Design review of a minibinder against a Mop domain-containing protein

The target, a Mop domain-containing protein from Pseudomonadota: MKTSARNQFSGKIKSIKHGPVTSEITLVLENGAELVATVTEESCRELGLAEGGIATALIKAGNIIVATDLHPMKLSARNQLNGQITHVERGAVNSIVSVDISGGLILTAGITMQSTETLDLHPGQSVTAIFKAGSVILGVVA

The starting binder, 81 residues long: SNLRYYAFMDDDGTVWMFVLPADDKDFDLEDIASHLGIPPENIVQLSRREFRRLKRAFAEAPAGDKSAPRALFRRYVRAAQ

The two are predicted to dock like this:
Amino acid sequence: MKTSARNQFSGKIKSIKHGPVTSEITLVLENGAELVATVTEESCRELGLAEGGIATALIKAGNIIVATDLHPMKLSARNQLNGQITHVERGAVNSIVSVDISGGLILTAGITMQSTETLDLHPGQSVTAIFKAGSVILGVVA
Amino acid sequence: SNLRYYAFMDDDGTVWMFVLPADDKDFDLEDIASHLGIPPENIVQLSRREFRRLKRAFAEAPAGDKSAPRALFRRYVRAAQ
Repeated sequence: MKTSARNQFSGKIKSIKHGPVTSEITLVLENGAELVATVTEESCRELGLAEGGIATALIKAGNIIVATDLHPMKLSARNQLNGQITHVERGAVNSIVSVDISGGLILTAGITMQSTETLDLHPGQSVTAIFKAGSVILGVVA
Repeated sequence: SNLRYYAFMDDDGTVWMFVLPADDKDFDLEDIASHLGIPPENIVQLSRREFRRLKRAFAEAPAGDKSAPRALFRRYVRAAQ
């Protein structure tokens, strides 16, 4: 896969919790992990999201936090995926951190170079990738 | 409503559709294309009417013959250029 395709995961919609303004969508990914997306009710209707349907999730690398602490306390982020760092690409300002969240499913996080150094991030290290349900963009097959 | 609608066709001829809030300033056509690993010219922003027509065309087409809705998609891509 070229580096231009970042954080695209397809899955089956396990559940939809409809609210008055937003819907909460739970996807099961190919590795069995669950991913939660929050979209507006209008978006849910326009896309035609339904339980059992297939959706693809897009997550910006910059919206992903990498934590090395085993106790990410009191976070509002619904997505917390454990994994192992496979690659760290250091840039002048930002780093790209690749995390295997099981079965070769790679999640890419874009964090500051300062954070990379402070956390001493390196391949083989166990981490948790954290991102909000509202940061997930959903797409469907037409 | 204030939504932005996007569609793109992959190498297999499958058309994917995305909907974003209009006030989402972090994603534009170039960002979506980069996320998907495709050239920006392969993705098109659609009006709500175009999006719904395209969705309907795919739903009504025979399971084994999506040539007509794919042609409709390509027409929208050309019109956007």

The site centres on the target's C-terminal strand, which pairs with the binder's second strand. On one side, the binder's first helix and the loop before it cover target Leu58, Lys60 and Ile137. On the other, binder arginines meet Glu46 on a target helix. All structures and outcomes here are computed, and none has been measured. Each step edits the template, meaning the best design so far.

Step 1 makes Asp26Tyr and Phe58Leu. Binder Asp26, in the loop, lies against target Lys60 and hydrogen-bonds to it through the backbone, while Phe58, in the second helix, touches target Ala142. The edits leave a far weaker predicted binder. The variant cannot be placed reliably on the target, so its contacts offer no explanation.

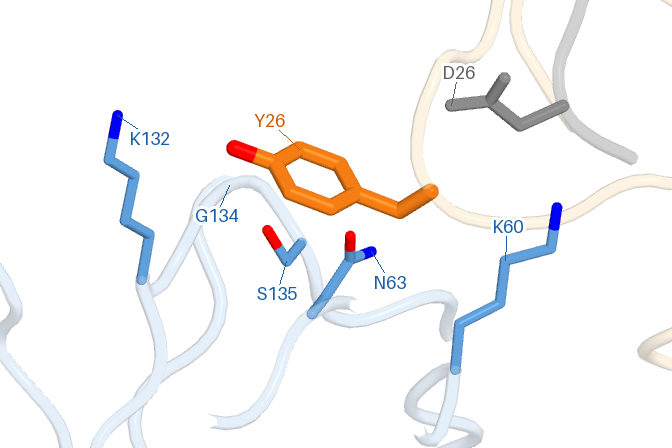
Asp26Tyr overlaid on the template's pose near target Lys60 and Asn63, with the old side chain gray, the new one orange and target residues blue. In every panel, a dashed line is a polar contact in that particular model; some don't hold up in repeat predictions, and the text doesn't count them.

Step 2 makes Met17Gln and Val19Met in the pairing strand. Met17 shares a backbone hydrogen bond with target Val140 and touches Ala142; Val19 rests on target Ser43 and Leu47. Predicted binding is sharply down against the template, and no dependable pose emerges. Added polarity at 17 or length at 19 may disturb the strand's fit.

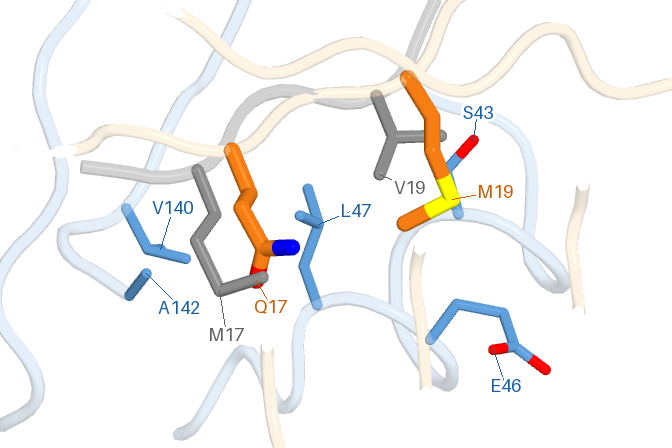
Met17Gln and Val19Met beside target Ser43, Leu47, Val140 and Ala142.

Step 3 makes Gly37Ser and Arg48Lys. Loop residue Gly37 grazes target Ser4 and Ala5, and Arg48, in the second helix, forms a salt bridge with target Glu46. Against the template, the binder is predicted to be about unchanged, and the edits are not kept. Ser37 stays peripheral and Lys48 only brushes target Glu42 and Glu46. This bridge seems dispensable, perhaps because binder Arg52 also pairs with Glu46.

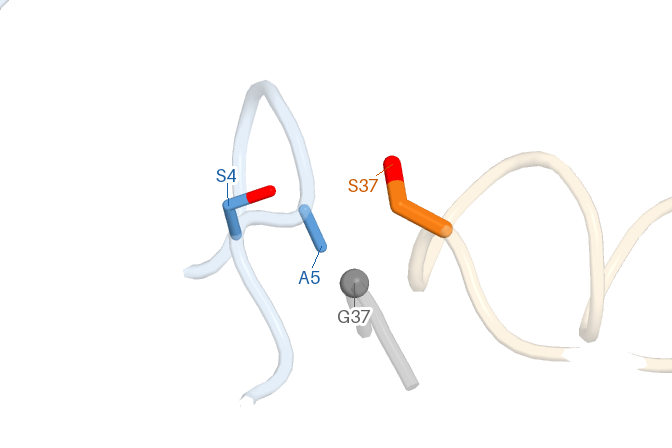
Gly37Ser near target Ser4 and Ala5.

Step 4 combines Met17Gln, at the contact with target Val140 and Ala142, with Arg48Val, at the bridge to target Glu46. This leaves a weaker predicted binder whose placement is uncertain. Both variants with Gln17 fare poorly, which suggests that an amide suits this spot less than methionine, though neither isolates it.

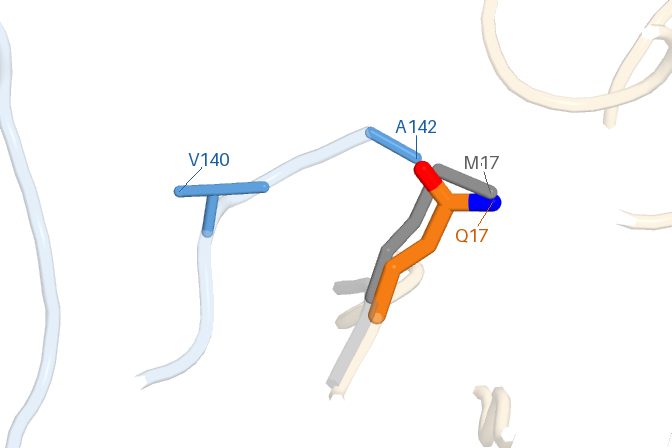
Met17Gln beside target Val140 and Ala142.

Step 5 makes Asp11Glu and His35Ala. Asp11 has no lasting target contact. His35, in the first helix, lies against target Leu58, Ile59 and Lys60 and hydrogen-bonds to the Ile59 backbone. Computed binding is up, and both edits enter the template. Ala35 still touches Leu58 and makes a backbone hydrogen bond with target Asn7, while Glu11 stays off the interface. The small side chain may let the helix backbone approach more closely.

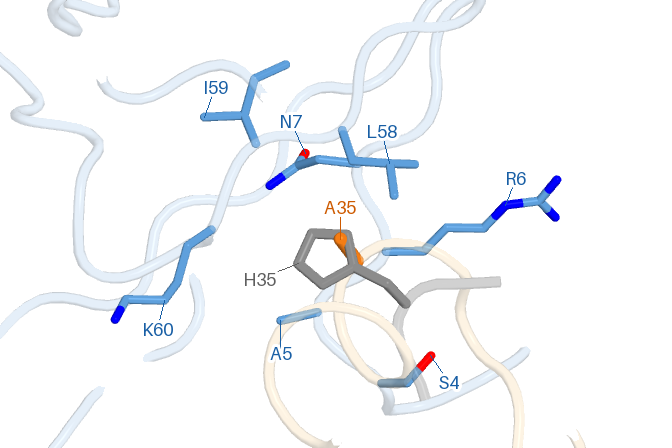
His35Ala among target Asn7, Leu58, Ile59 and Lys60.

Step 6 makes Tyr5Phe and Ala35His. Tyr5, in the first strand, rests on target Glu46, and Ala35 meets target Asn7 and Leu58. Against the template, the pair is predicted to give a poorer binder. Phe5 keeps its contact, but His35 holds only Leu58, without the Asn7 bond or its earlier bond to Ile59. That gap or the missing tyrosine hydroxyl could be responsible.

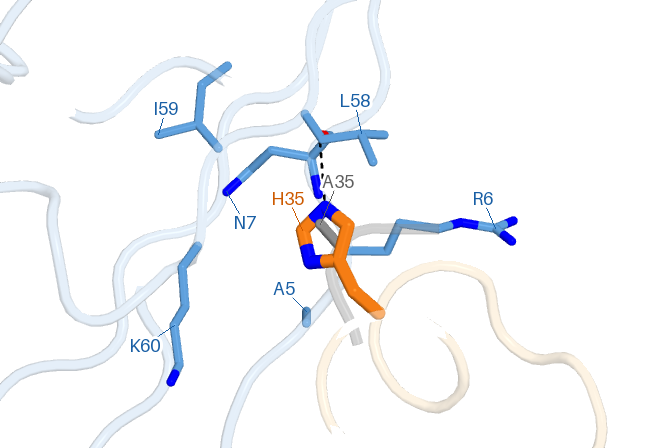
Ala35His near target Asn7, Leu58 and Ile59.

Step 7 pairs Asp31Glu with Ala35His, again replacing the alanine at target Asn7 and Leu58. Asp31, in the first helix, forms a salt bridge with target Lys60. The edits leave a weaker modelled binder. Glu31 scarcely reaches Lys60, and His35 touches only target Ile59. The helix gives up polar contacts without replacing them, which may be the cost.

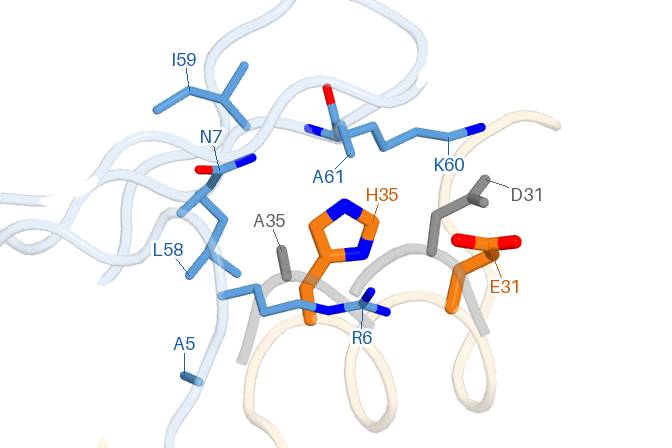
Ala35His and Asp31Glu with target Asn7, Ile59 and Lys60.

Step 8 makes Ala35His and Ile43Gly. Ala35 meets target Asn7 and Leu58, while Ile43, in the third strand, has no regular target contact. Predicted binding is sharply up, and this becomes the template. His35 now lies against target Arg6, Asn7, Leu58 and Lys60 and regains its bond to the Ile59 backbone. Binder Phe27 gains target Leu58 and Ile59, and binder Ile32 gains Leu58, though binder Leu36 loses it. Since histidine brought no gain with other partners, Gly43 probably acts indirectly, letting the helix and loop settle differently.

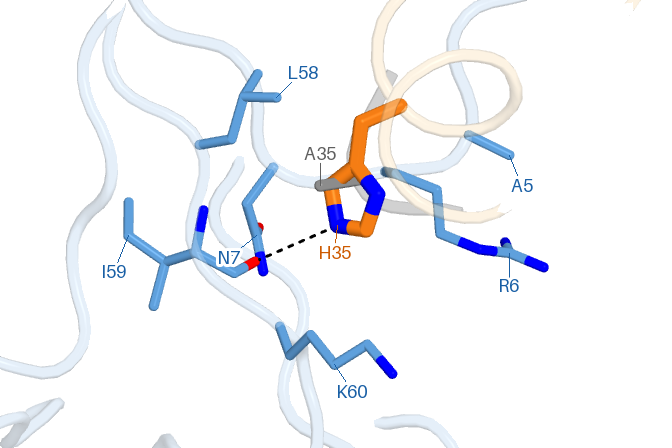
Ala35His among target Arg6, Asn7, Leu58, Ile59 and Lys60.

Step 9 makes Glu11Tyr, off the interface, and Thr14Gln, where the pairing strand touches target Val141. Against the template, a poorer binder is predicted. Gln14 still touches Val141 and Tyr11 finds no steady partner, so the contacts do not explain the drop. Threonine's preference for strands may matter.

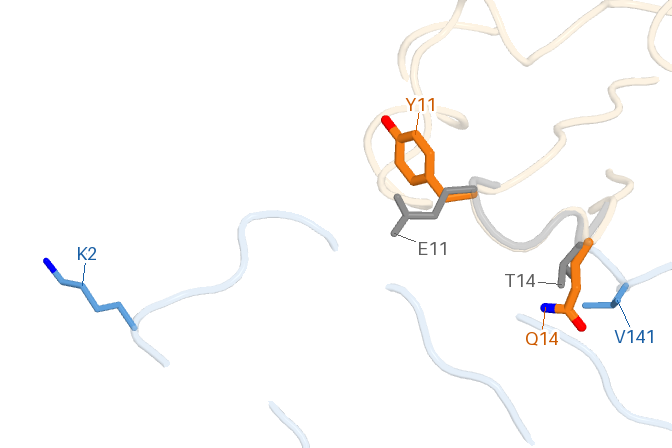
Thr14Gln and Glu11Tyr with target Lys2 and Val141.

Step 10 makes Leu20Ala in the pairing strand and Ile32Met in the first helix. Both old residues touch target Ile137, and Ile32 also meets target Leu58. The edits leave a weaker predicted binder. Ala20 keeps its contact, but Met32 and binder Phe18 both lose Ile137. Thinner hydrophobic cover over that residue is a likely cause.

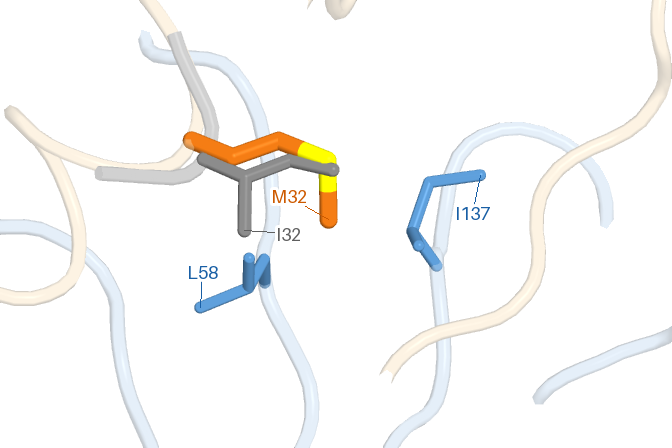
Ile32Met beside target Leu58 and Ile137.

Step 11 makes Phe18Asn and Lys55Ile. Phe18, in the pairing strand, spans target Leu58, Ile137, Leu138 and Gly139; Lys55, in the second helix, leans on target Leu47. Computed binding is far down. Both new side chains merely skim the target, and binder Ile32 loses Leu58. A small polar amide probably cannot fill the ring's hydrophobic space, though Ile55 may contribute.

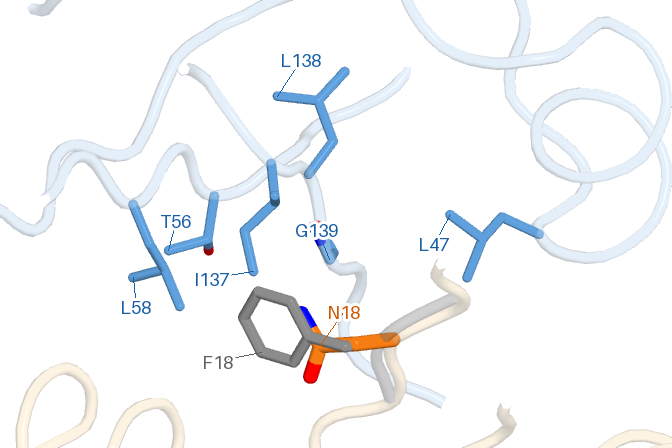
Phe18Asn among target Leu58, Ile137, Leu138 and Gly139.

Step 12 makes Asp26Trp and His35Trp. Asp26 hydrogen-bonds to target Lys60 and Asn63, and His35 to the target's Ile59 backbone. Against the template, the binder is expected to be much poorer. Trp26 loses Asn63. Trp35 still packs broadly but trades the Ile59 bond for a backbone bond to target Arg6, and binder Phe27 and Ile32 come off target Leu58. The bulky rings may crowd their neighbours out of position.

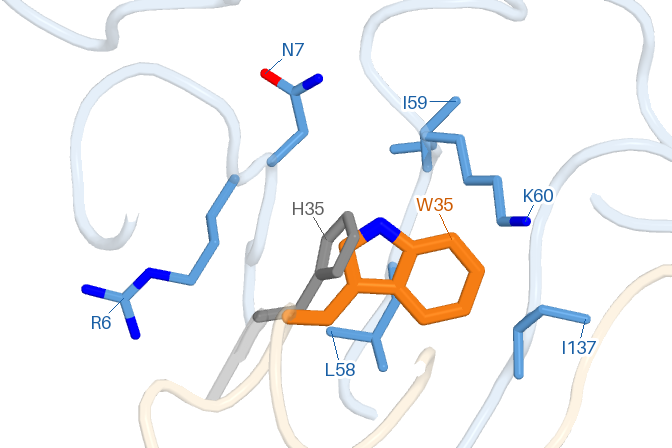
His35Trp with target Arg6, Leu58, Ile59 and Lys60.

Step 13 makes Asp24Asn and Asp31Glu. Loop residue Asp24 grazes target Ile137, and Asp31 forms its salt bridge with target Lys60. The edits leave a stronger predicted binder, and both are carried forward. Asn24 remains marginal and Glu31 hardly meets Lys60, so the contacts do not account for the gain. With Glu31 also present in the weaker step 7, the benefit may depend on Asn24 or on the changed template.

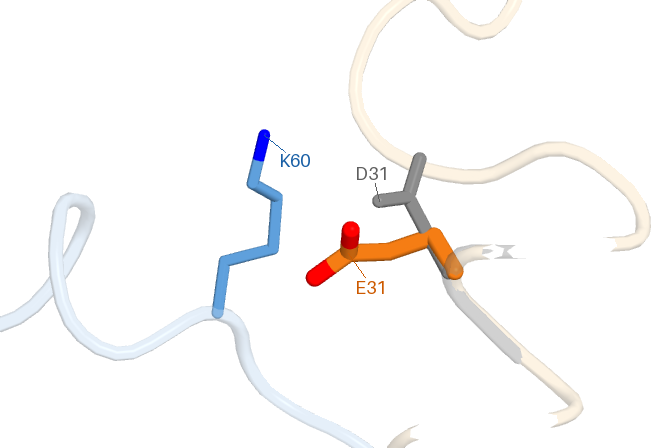
Asp31Glu near target Lys60.

Step 14 makes Tyr5Asn and Phe27Gly. Tyr5 rests on target Glu46, and Phe27 reaches from the loop to target Leu58, Ile59, Lys60 and Ile137. Modelled binding falls far below the template's. Both positions nearly lose touch with the target, and binder Ile32 leaves Ile137. Removing the Phe27 ring likely hollows out the hydrophobic cluster and loosens the loop, although Asn5 may share the blame.

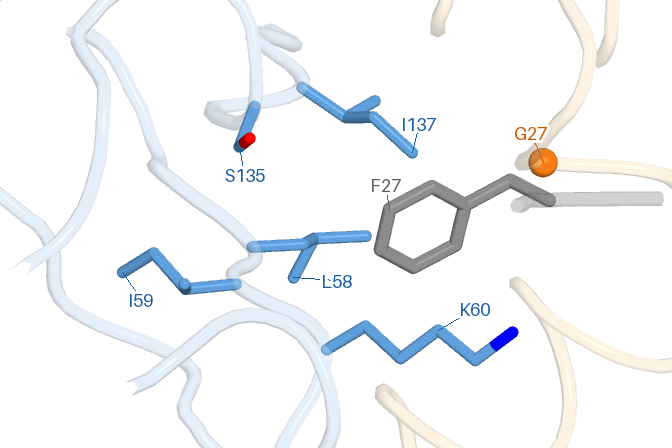
Phe27Gly among target Leu58, Ile59, Lys60 and Ile137.

Step 15 makes Val15Tyr and Asp26Leu. Val15 meets target Ala142 through both packing and backbone pairing; Asp26 touches target Lys60 and hydrogen-bonds to Asn63. Against the template, a much poorer binder is predicted. Tyr15 keeps only the backbone bond. Leu26 contacts target Lys60 and Ser135, but its side chain cannot bond to Asn63. Either loss could matter.

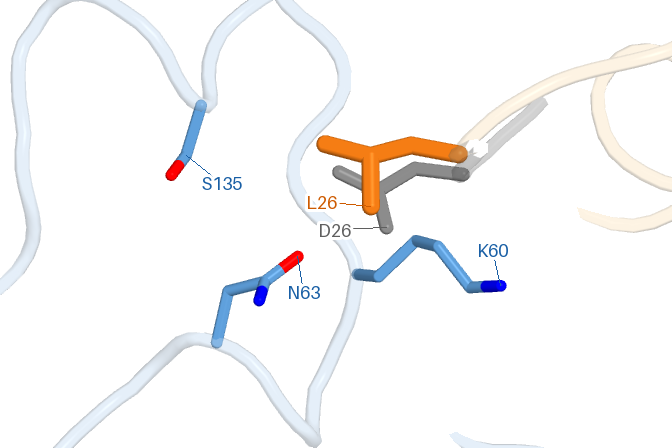
Asp26Leu beside target Lys60, Asn63 and Ser135.

Step 16 makes Met17Ile, at target Val140 and Ala142, and Phe27Tyr, over target Leu58 to Lys60 and Ile137. This leaves a weaker computed binder. Ile17 preserves the strand pairing. Tyr27 hydrogen-bonds to the Leu58 and Lys60 backbone but no longer rests on Ile59, and binder Phe18 loses Ile137. The new bonds may not repay the cost of burying a hydroxyl, though the edits are not separated.

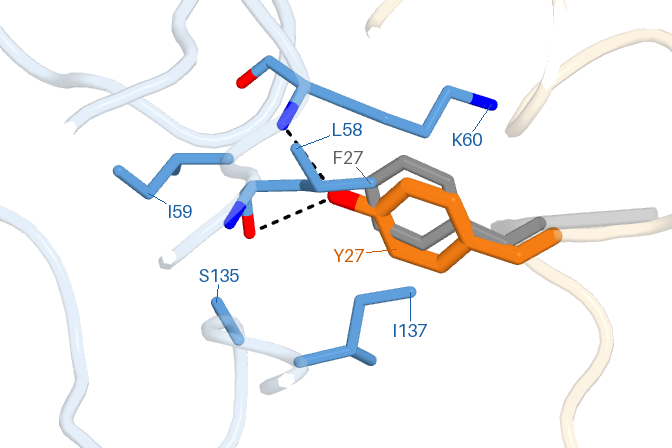
Phe27Tyr with target Leu58, Ile59, Lys60 and Ile137.

Step 17 makes Phe27Ile and Ile32Gln, replacing residues that both cover target Leu58 and Ile137. Predicted binding is steeply down. Ile27 holds only Ile137, Gln32 just brushes Leu58, and binder Asp26 and His35 lose their hydrogen bonds to target Asn63 and Ile59. The hydrophobic cluster appears to position the polar contacts around it.

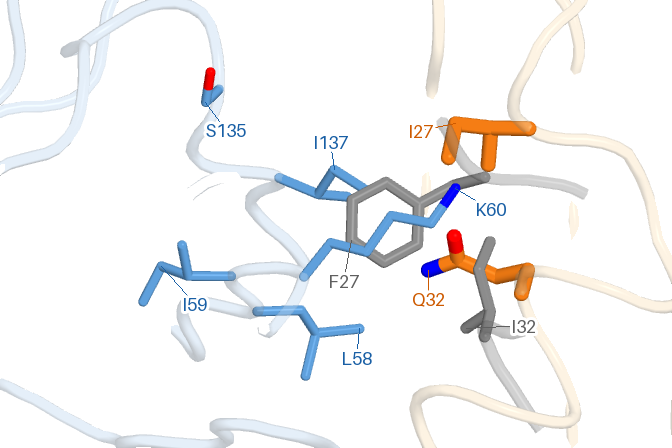
Phe27Ile and Ile32Gln near target Leu58, Ile59 and Ile137.

Step 18 makes Val19Glu and Asp26Glu. Val19 sits against target Ser43, Glu46 and Leu47, and Asp26 meets target Lys60 and Asn63. Against the template, the edits are predicted to give a far poorer binder. Glu26 keeps both partners. Glu19 gains a hydrogen bond to Ser43 but brings its negative charge close to Glu46, making repulsion the likeliest explanation.

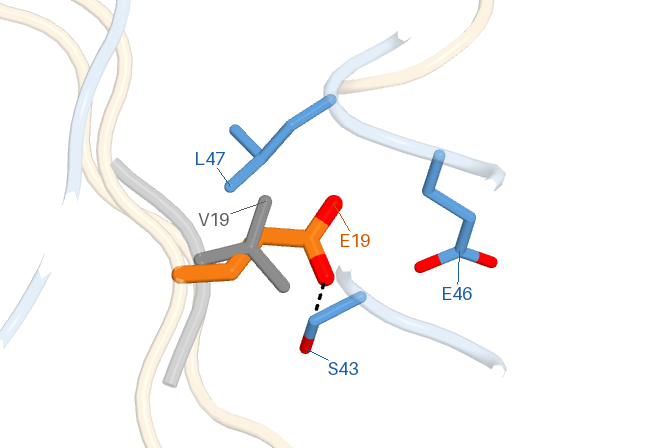
Val19Glu beside target Ser43, Glu46 and Leu47.

The best design comes from step 13 and is predicted to bind far better than the start. It carries Asp11Glu, Asp24Asn, Asp31Glu and Ile43Gly, with His35 restored. None of these edited residues makes a firm target contact, so the gain is probably indirect.

The final sequence: SNLRYYAFMDEDGTVWMFVLPADNKDFDLEEIASHLGIPPENGVQLSRREFRRLKRAFAEAPAGDKSAPRALFRRYVRAAQ

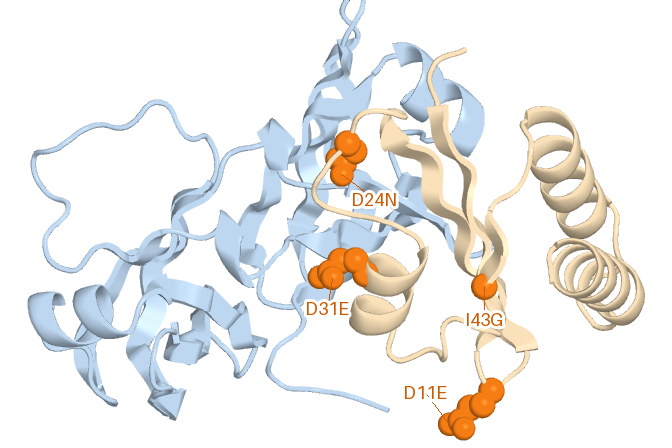
The whole final complex, with the target pale blue, the binder pale orange and side chains that differ from the start as orange spheres.

The predictions favor a binder strand that pairs with target Val140 and Ala142 through Met17 and Val15, next to a hydrophobic cluster over target Leu58 and Ile137. That cluster does best with phenylalanine at binder positions 18 and 27, supported by aliphatic Leu20 and Ile32. Around it, the favored binder residues are a small nonpolar Val19 against the target helix, a short acidic Asp26 bonding to target Asn63, and His35, provided it can sit where it bonds to the target's Ile59 backbone. Binder Tyr5, Arg48 and Arg52 face target Glu46, although the salt bridges from binder positions 48 and 31 appear expendable.

The predictions disfavor shrinking the cluster or making it polar, placing an acid near target Glu46, glutamine at binder position 17, large hydrophobic residues at 26 and tryptophan at 35. An added hydrogen bond is no assurance of better predicted binding when packing or charge suffers. Because every step carries paired edits, these preferences for single positions remain inferences.